# Case Study: A Two-Helix Minibinder on a Nucleoid-Associated Protein

The surface covered by this binder is mostly greasy. Two stretches of helix supply leucines, a valine, an alanine and a phenylalanine, with glutamines among them, and nearby loops add methionines, prolines and two arginines. It belongs to the nucleoid-associated protein AMS14_10825, from an unclassified member of the Planctomycetota; the sequence shown may be one domain of it. The structures and outcomes below are all computed predictions, plausible but not tested by experiment.

Target sequence: MAGIGDLVGMMRNLGGLQAKVQAAQDELARQTAEGSAGGGMVIAKVNGRLDLVDLVIEPEMAGDDVELLQDMVKAAVCQAMDKARDLQRQEFSKLLGGMPLPPGLEGLLGQ

Starting binder sequence: SPSRREIRRALRRAAREAVRTHEEAVRRIEEIEERGEEDEEELERLRERIAMSATIFVIALFLLDLV

The predicted pose of the binder on its target:
Amino acid sequence: MAGIGDLVGMMRNLGGLQAKVQAAQDELARQTAEGSAGGGMVIAKVNGRLDLVDLVIEPEMAGDDVELLQDMVKAAVCQAMDKARDLQRQEFSKLLGGMPLPPGLEGLLGQ
Amino acid sequence: SPSRREIRRALRRAAREAVRTHEEAVRRIEEIEERGEEDEEELERLRERIAMSATIFVIALFLLDLV
């Protein structure tokens, strides 16, 4: 009750909650996740909003087999995106921590 | 399977209903406090409604940015 009472006092102001959501979204934009393929020959970085923010390809890869390069880029990017989705789940869990969950929505904080 | 547009529409609807429910509960609490009414059971129900509607609002807004 005391914890809910404090949260309810803050939650009366939906503008303040909107600011907390915005802060969580801003944090996701700052966080990055990295994926790699070919033992590090291709590295992709994706932020928590799933923007591709960097792609590094070792020069040795750039002039050879285009299909192999495409496969490695896709693999690196997909790996980075999977990790970024984990960042989204972590930030979502932090945002909802301490808030009561409606019945049937408890799974949102799981995986 | 629902499209991104359908999901966004449902989330916007949920957010609007959460705002409406939230405002009604706040307004009711203010009436009780202004009139000096002593109904602790109703106040507790309204506090719970405020908490739930605020939670739904947060969930809807967060998900809208991702869809």

The binder is a minibinder of 67 residues. Its second helix supplied most of the starting interface. Phe57, Val58, Ile59 and Phe62 faced target residues such as Leu14, Leu17, Phe92 and Leu95, while Met52 and Thr55 met the target loop from Pro100 to Pro102. The first helix added Val19 against Leu14, a hydrogen bond from His22 to the backbone of Met11 and Arg12, and a salt bridge from Glu33 to Arg12.

Each design below was compared with the best one so far, called the reference. The starting binder was the first reference.

## 1. Ala54 to Met

Ala54, midway along the binder's second helix, rested against target Met11. The mutation put a long, flexible side chain in place of a very small one. It was disfavored by the calculation, and the reference stayed as it was. Met54 reached Leu17 instead of Met11, and Phe57 also gained Leu17, but Glu33 lost its salt bridge with Arg12, and contacts from His22 and Arg47 disappeared. The extra bulk was probably hard to fit without disturbing its surroundings.

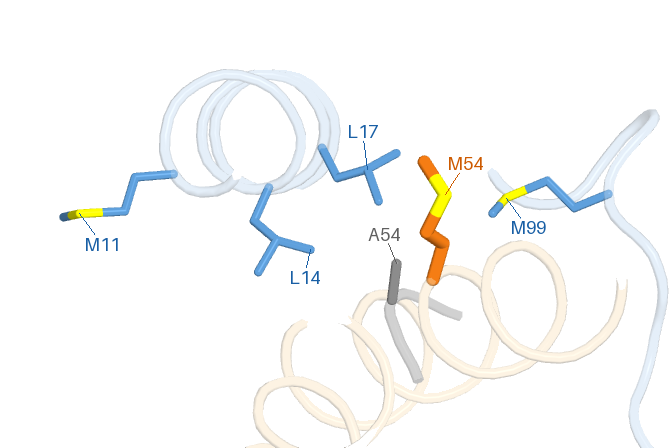
Ala54 to Met in close-up, with the old side chain gray, the new one orange and target residues Met11, Leu14, Leu17 and Met99 blue. Dashes in these pictures mark polar contacts in a single prediction; only those that persist from model to model count as bonds in the text.

## 2. Phe57 to Arg

Phe57, on the second helix, placed its aromatic ring against target Leu14. The mutation replaced it with a long, positively charged side chain. Predicted affinity was far lower, so the reference was kept. The model did not settle on a reliable placement for this variant, so no new contacts can be described. A likely reason is that a charged group is poorly suited to a site beside leucine.

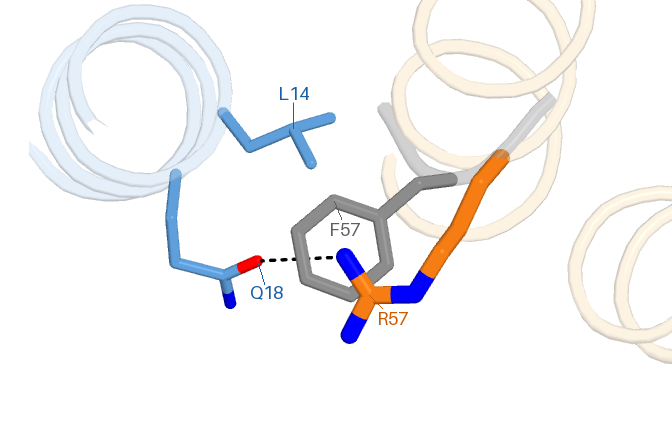
Phe57 to Arg, shown near target residues Leu14 and Gln18.

## 3. Glu44 to His and Ala51 to Met

Two mutations came together on the second helix. Glu44 had no lasting contact with the target, while Ala51 touched Pro100. The calculation saw essentially no difference from the reference, which was retained. His44 also made no lasting contact, and Met51 stayed on Pro100. Ile50 gained Met11, but Thr55 lost its hydrogen bond to the backbone of Pro100, and both Thr55 and Met52 let go of Leu101. The gains and losses may have roughly cancelled.

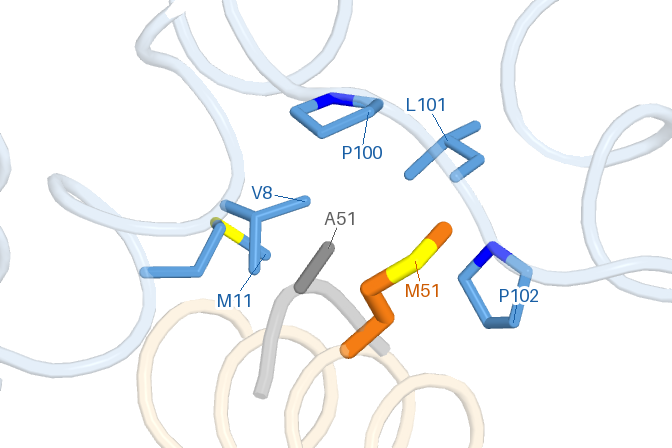
Ala51 to Met beside target residues Met11, Pro100, Leu101 and Pro102.

## 4. Ile59 to Met and Leu66 to Tyr

Ile59 sat against target Phe92 and Leu96, and Leu66, next to last in the chain, lay on Gln88. Both were changed at once. Predicted affinity was lower, and neither mutation was carried forward. Met59 kept both of its partners and added Leu105, Tyr66 still lay on Gln88, and Ile50 exchanged Arg12 for Met11. These contacts do not explain the decline, and the pair cannot be separated here.

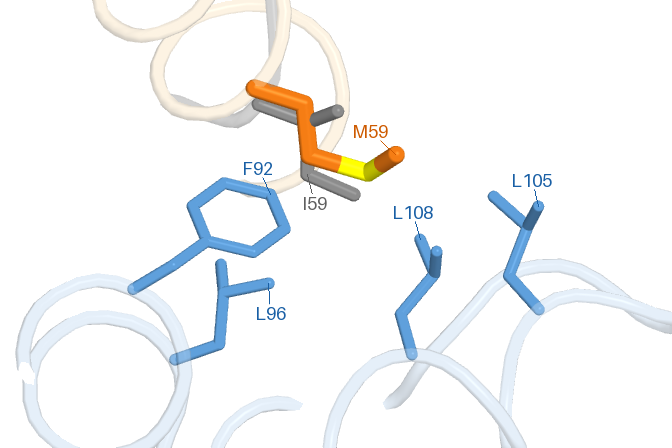
Ile59 to Met among target residues Phe92, Leu96, Leu105 and Leu108.

## 5. Ile50 to Val and Ile59 to Phe

Ile50 touched target Arg12, and Ile59 again faced Phe92 and Leu96. One mutation trimmed a side chain slightly; the other introduced an aromatic ring. Together they were strongly disfavored by the calculation, leaving the reference unchanged. Val50 moved to Met11, and Phe59 kept Phe92 but traded Leu96 for Leu108. Val26 gained Arg12, and Phe62 gained Gln25. The larger ring at position 59 may have fitted poorly, although this design alone cannot assign the blame.

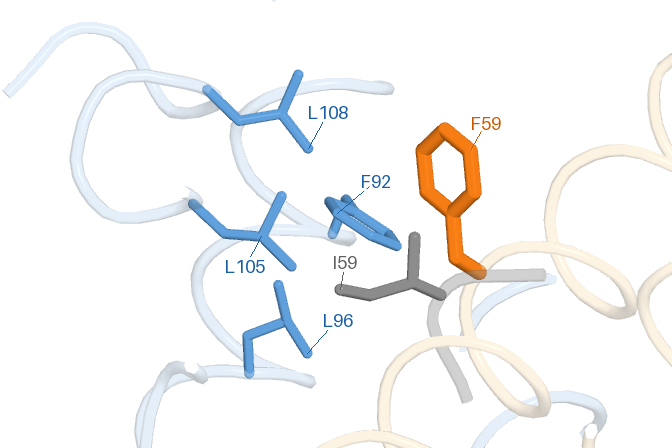
Ile59 to Phe among target residues Phe92, Leu96, Leu105 and Leu108.

## 6. Arg47 to Asp and Ile50 to Val

Arg47, in the first half of the second helix, lay against target Val8, and Ile50 touched Arg12. The first mutation reversed a charge, and the second removed a little bulk. The pair was favored by the calculation, so both mutations were carried into a new reference. Asp47 formed a salt bridge with Arg12, Val50 touched both Met11 and Arg12, and Val26 gained Arg12, while His22 lost its hydrogen bond to the backbone of Arg12. Opposite charges at position 47 and Arg12 offer a likely reason, but the share due to each mutation is unknown.

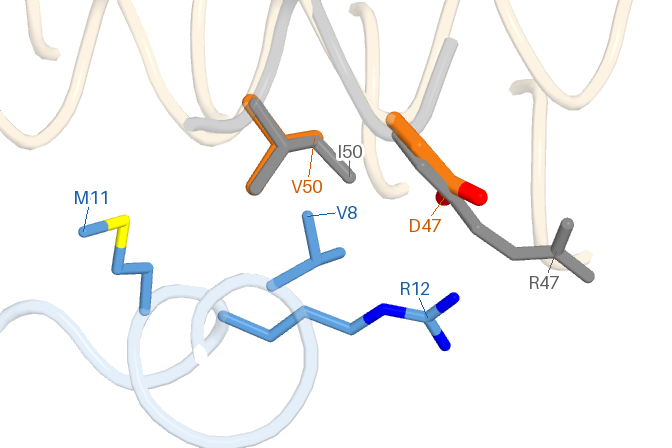
Arg47 to Asp and Ile50 to Val near target residues Val8, Met11 and Arg12.

## 7. Asp65 to Asn

In the new reference, Asp65, near the end of the second helix, touched target Gln25 and formed a salt bridge with Arg49. Asparagine is similar in size but carries no charge. Predicted affinity was about the same, and the reference stayed in place. Asn65 kept Gln25, and its backbone hydrogen-bonded to Arg49. The backbone hydrogen bond to Gln25 passed from Leu61 to Phe62, which also touched that residue. The salt bridge therefore seems to have contributed little.

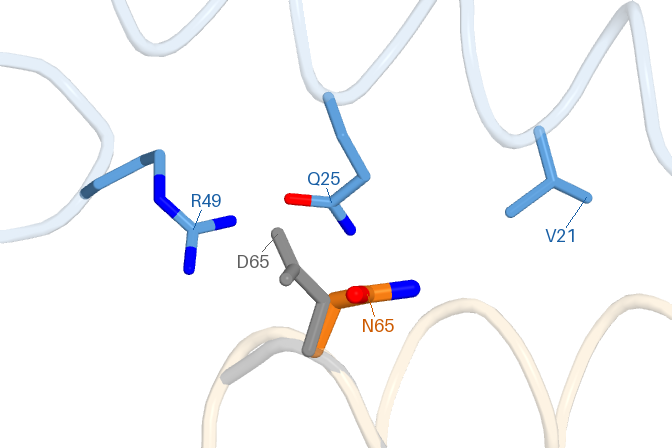
Asp65 to Asn near target residues Val21, Gln25 and Arg49.

## 8. Glu33 to Asn and Ala54 to Ser

Glu33, near the end of the first helix, formed a salt bridge with target Arg12, and Ala54 rested on Met11. The pair of mutations removed a charge at one site and added a hydroxyl at the other. This design was disfavored by the calculation and was not adopted. Asn33 had no lasting contact, and Val26 lost Arg12, whereas Ser54 stayed on Met11 and hydrogen-bonded to its backbone. The lost charge pairing may have mattered, but the two effects were not isolated.

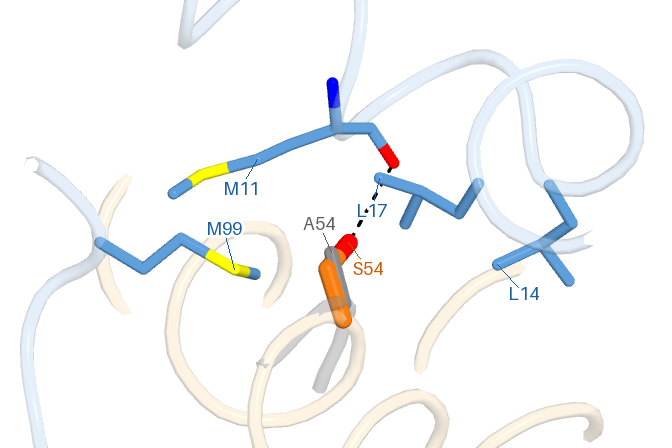
Ala54 to Ser near target residues Met11, Leu14, Leu17 and Met99.

## 9. Asp65 to Pro

Position 65 was changed again, from the same Asp65 with its contact to target Gln25 and its salt bridge to Arg49. Proline is compact, uncharged and less polar. Predicted affinity was higher, and Pro65 became part of the reference. It kept Gln25 but gave up the salt bridge. Phe62 gained contact with Gln25 and a backbone hydrogen bond to it, as Leu61 lost its own. Asn65 had brought that same shift without a benefit, so the shift alone does not explain the result; lower polarity at this site may have helped.

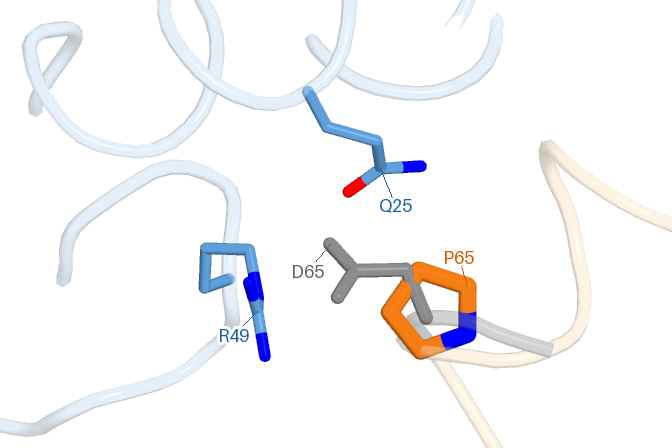
Asp65 to Pro near target residues Gln25 and Arg49.

## 10. Leu66 to Ala

Leu66, beside the new Pro65, lay against target Gln88. The mutation cut its side chain back to a single methyl group. The calculation disfavored the change, and Leu66 was kept. Ala66 made no lasting contact, and neighboring Phe62 lost Ala24. The shorter side chain probably left part of the surface uncovered.

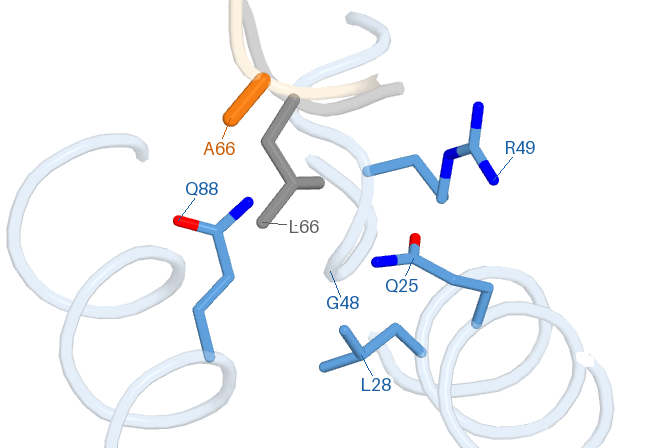
Leu66 to Ala near target residues Gln25, Leu28, Arg49 and Gln88.

## 11. Ala51 to Lys and Ala54 to Leu

Two small residues, Ala51 on target Pro100 and Ala54 on Met11, were enlarged together, one with a charge and one without. The result was a much lower predicted affinity, and the reference held. Lys51 touched Pro100, Leu101 and Pro102, and Leu54 reached Met11, Leu14 and Leu17. Yet Asp47 lost its salt bridge with Arg12, and His22 and Val50 also lost that arginine. Added bulk may have cost more than it gained, though this pair does not show where.

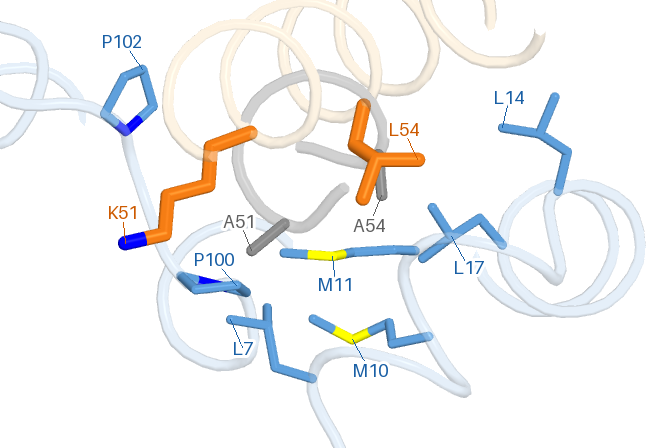
Ala54 to Leu and Ala51 to Lys near target residues Met11, Leu14, Leu17, Pro100 and Pro102.

## 12. Phe62 to Ile

Phe62, late in the second helix, touched target Ala24, Gln25, Leu28, Phe92 and Leu95, and its backbone hydrogen-bonded to Gln25. Isoleucine is also greasy, but smaller and not aromatic. Predicted affinity fell, and Phe62 remained in the reference. Ile62 held only Phe92, and the backbone hydrogen bond was gone. Ile59 exchanged Phe92 for Leu105, and Pro65 lost Gln25. The smaller side chain probably could not cover the same area.

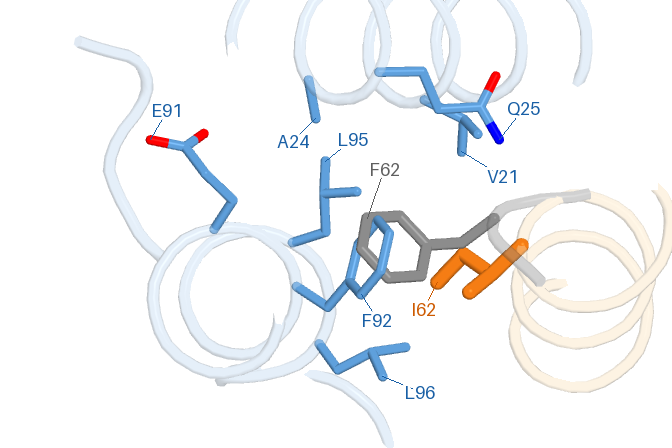
Phe62 to Ile among target residues Ala24, Gln25, Phe92 and Leu95.

## 13. Ala54 to Leu

This design tested leucine at position 54 alone, where Ala54 touched target Met11. It was strongly disfavored by the calculation, and alanine stayed. Leu54 reached Leu14 and Leu17 but not Met11. His22 lost its hydrogen bond to the backbone of Met11, Val50 lost Met11, and Ala51 lost Pro100. Leucine here was thus enough for a large predicted loss without Lys51, most likely because the site has little room for bulk.

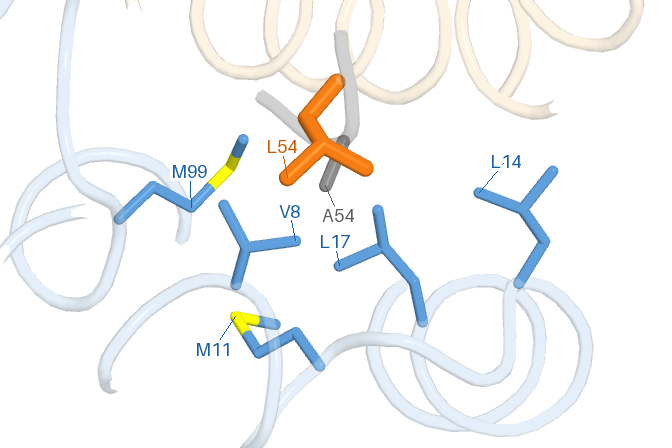
Ala54 to Leu near target residues Met11, Leu14, Leu17 and Met99.

## 14. Ala51 to His

Ala51 touched only target Pro100. Histidine is larger, and its ring can hydrogen-bond. The calculation ranked the design level with the reference, which was not replaced. His51 touched Met11, Pro100, Leu101 and Pro102 and hydrogen-bonded to the backbone of Pro100, while Met52 gained Leu105. In turn, Thr55 lost its own hydrogen bond to that backbone, Ile56 lost Pro102, and Ile59 lost Leu96. The new contacts may simply have offset the lost ones.

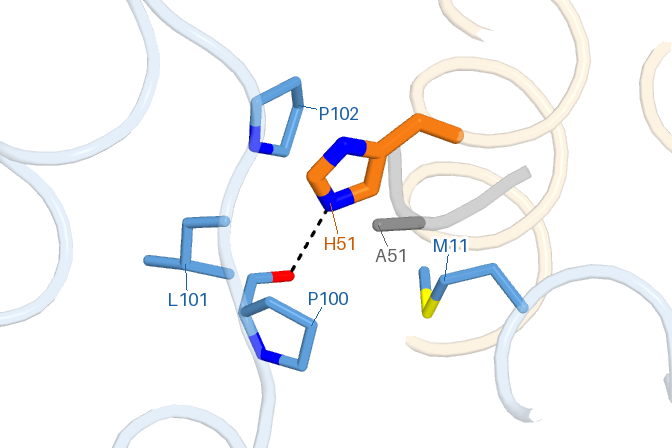
Ala51 to His beside target residues Met11, Pro100, Leu101 and Pro102.

## 15. Val26 to Asp and Glu33 to Ala

Both positions lie on the first helix and met target Arg12, Val26 by simple contact and Glu33 through a salt bridge. The mutations added a negative charge at one and removed it from the other. Predicted affinity barely changed, and neither was carried forward. Asp26 and Glu30 formed salt bridges with Arg12, Ala33 had no lasting contact, and Asp47 lost its salt bridge. One acidic partner seems able to stand in for another.

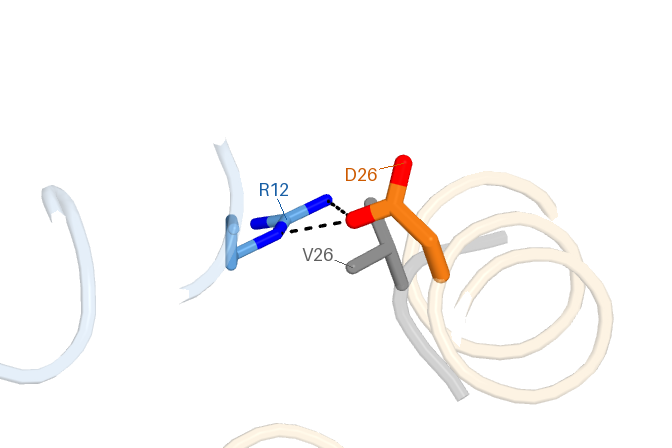
Val26 to Asp beside target residue Arg12.

## 16. Val26 to Gln

Val26, again in contact with target Arg12, was replaced by a longer, polar but uncharged residue. The outcome was a near tie, and valine stayed in the reference. Gln26 kept touching Arg12 and hydrogen-bonded to its backbone. That bond brought no predicted benefit, perhaps because it merely made up for the loss of a greasy side chain.

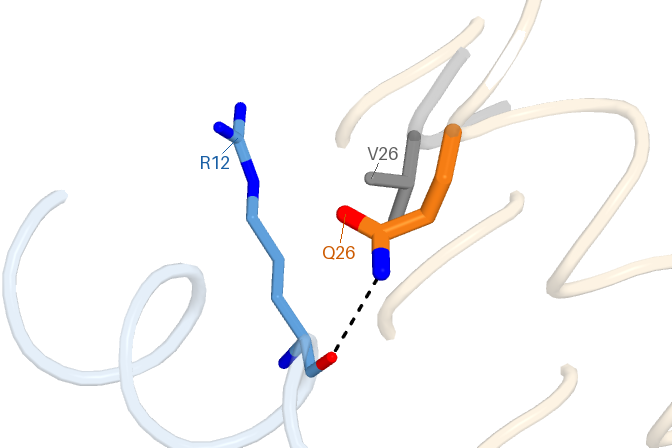
Val26 to Gln beside target residue Arg12.

## 17. Pro65 to Lys

Pro65 touched target Gln25. The mutation brought in a long, positively charged side chain. It was disfavored by the calculation, and proline was kept. Lys65 still touched Gln25, and its backbone hydrogen-bonded to Arg49, but Phe62 lost Ala24. Placing a positive charge near Arg49 was probably unhelpful.

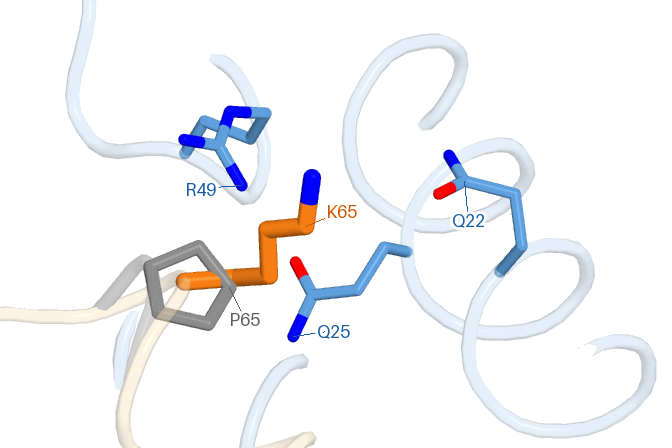
Pro65 to Lys near target residues Gln22, Gln25 and Arg49.

## 18. Phe62 to Asp

Phe62 still had its broad set of target contacts, from Ala24, Gln25 and Leu28 to Phe92 and Leu95. Aspartate is small and negatively charged. Predicted affinity dropped sharply, and the reference kept Phe62. The model gave no dependable placement for this variant, so its contacts are unknown. A charge among such greasy neighbors is a likely cause.

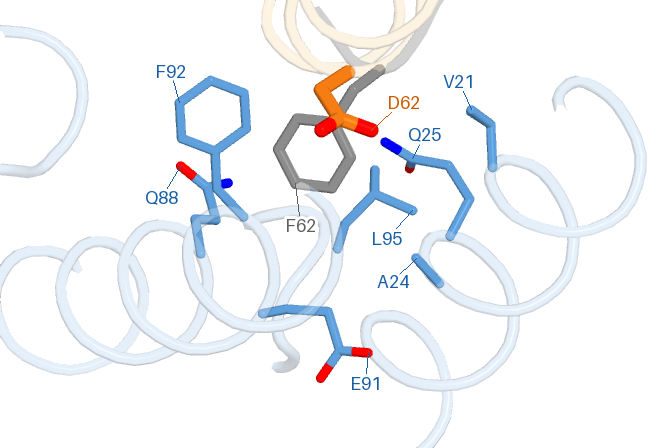
Phe62 to Asp, with the variant laid onto the earlier design's pose, near target residues Ala24, Leu28, Phe92 and Leu95.

## The Final Design and What the Target Wants

The best design overall was design 9, which carried Arg47 to Asp, Ile50 to Val and Asp65 to Pro. Its predicted affinity was far higher than that of the starting binder.

Final binder sequence: SPSRREIRRALRRAAREAVRTHEEAVRRIEEIEERGEEDEEELERLDERVAMSATIFVIALFLLPLV

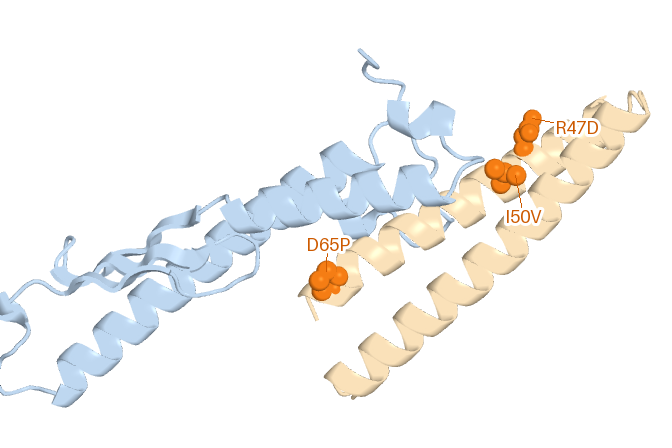
The whole final complex, with the target pale blue, the binder pale orange and the side chains that differ from the start shown as orange spheres.

The predictions favor a second helix that presents greasy side chains to the target's Leu14, Phe92 and Leu95. Phe62 carries the clearest lesson: it needs aromatic bulk, since isoleucine was worse and aspartate far worse. Phe57 should not become arginine, and Leu66 should not shrink to alanine. Ile59 is best left alone, although both of its replacements were tested alongside other mutations.

Position 54 calls for a small residue. Methionine was worse and leucine far worse, while serine remains unsettled because it came with the loss of Glu33. Position 51 is more forgiving: histidine made no difference, nor did methionine in a pair, and lysine was never tested alone.

Around Arg12, the predictions favor acidic partners, but no single one looks essential. Asp47 came in with Val50, so their shared gain cannot be divided. Position 26 accepted glutamine, and also aspartate when Glu33 became alanine. At position 65, proline was preferred to aspartate and lysine, and asparagine matched aspartate, so a salt bridge to Arg49 is not worth pursuing for its own sake. Above all, the predictions advise against placing charge in the greasy core or bulk at position 54, and against judging a mutation by the number of contacts it adds.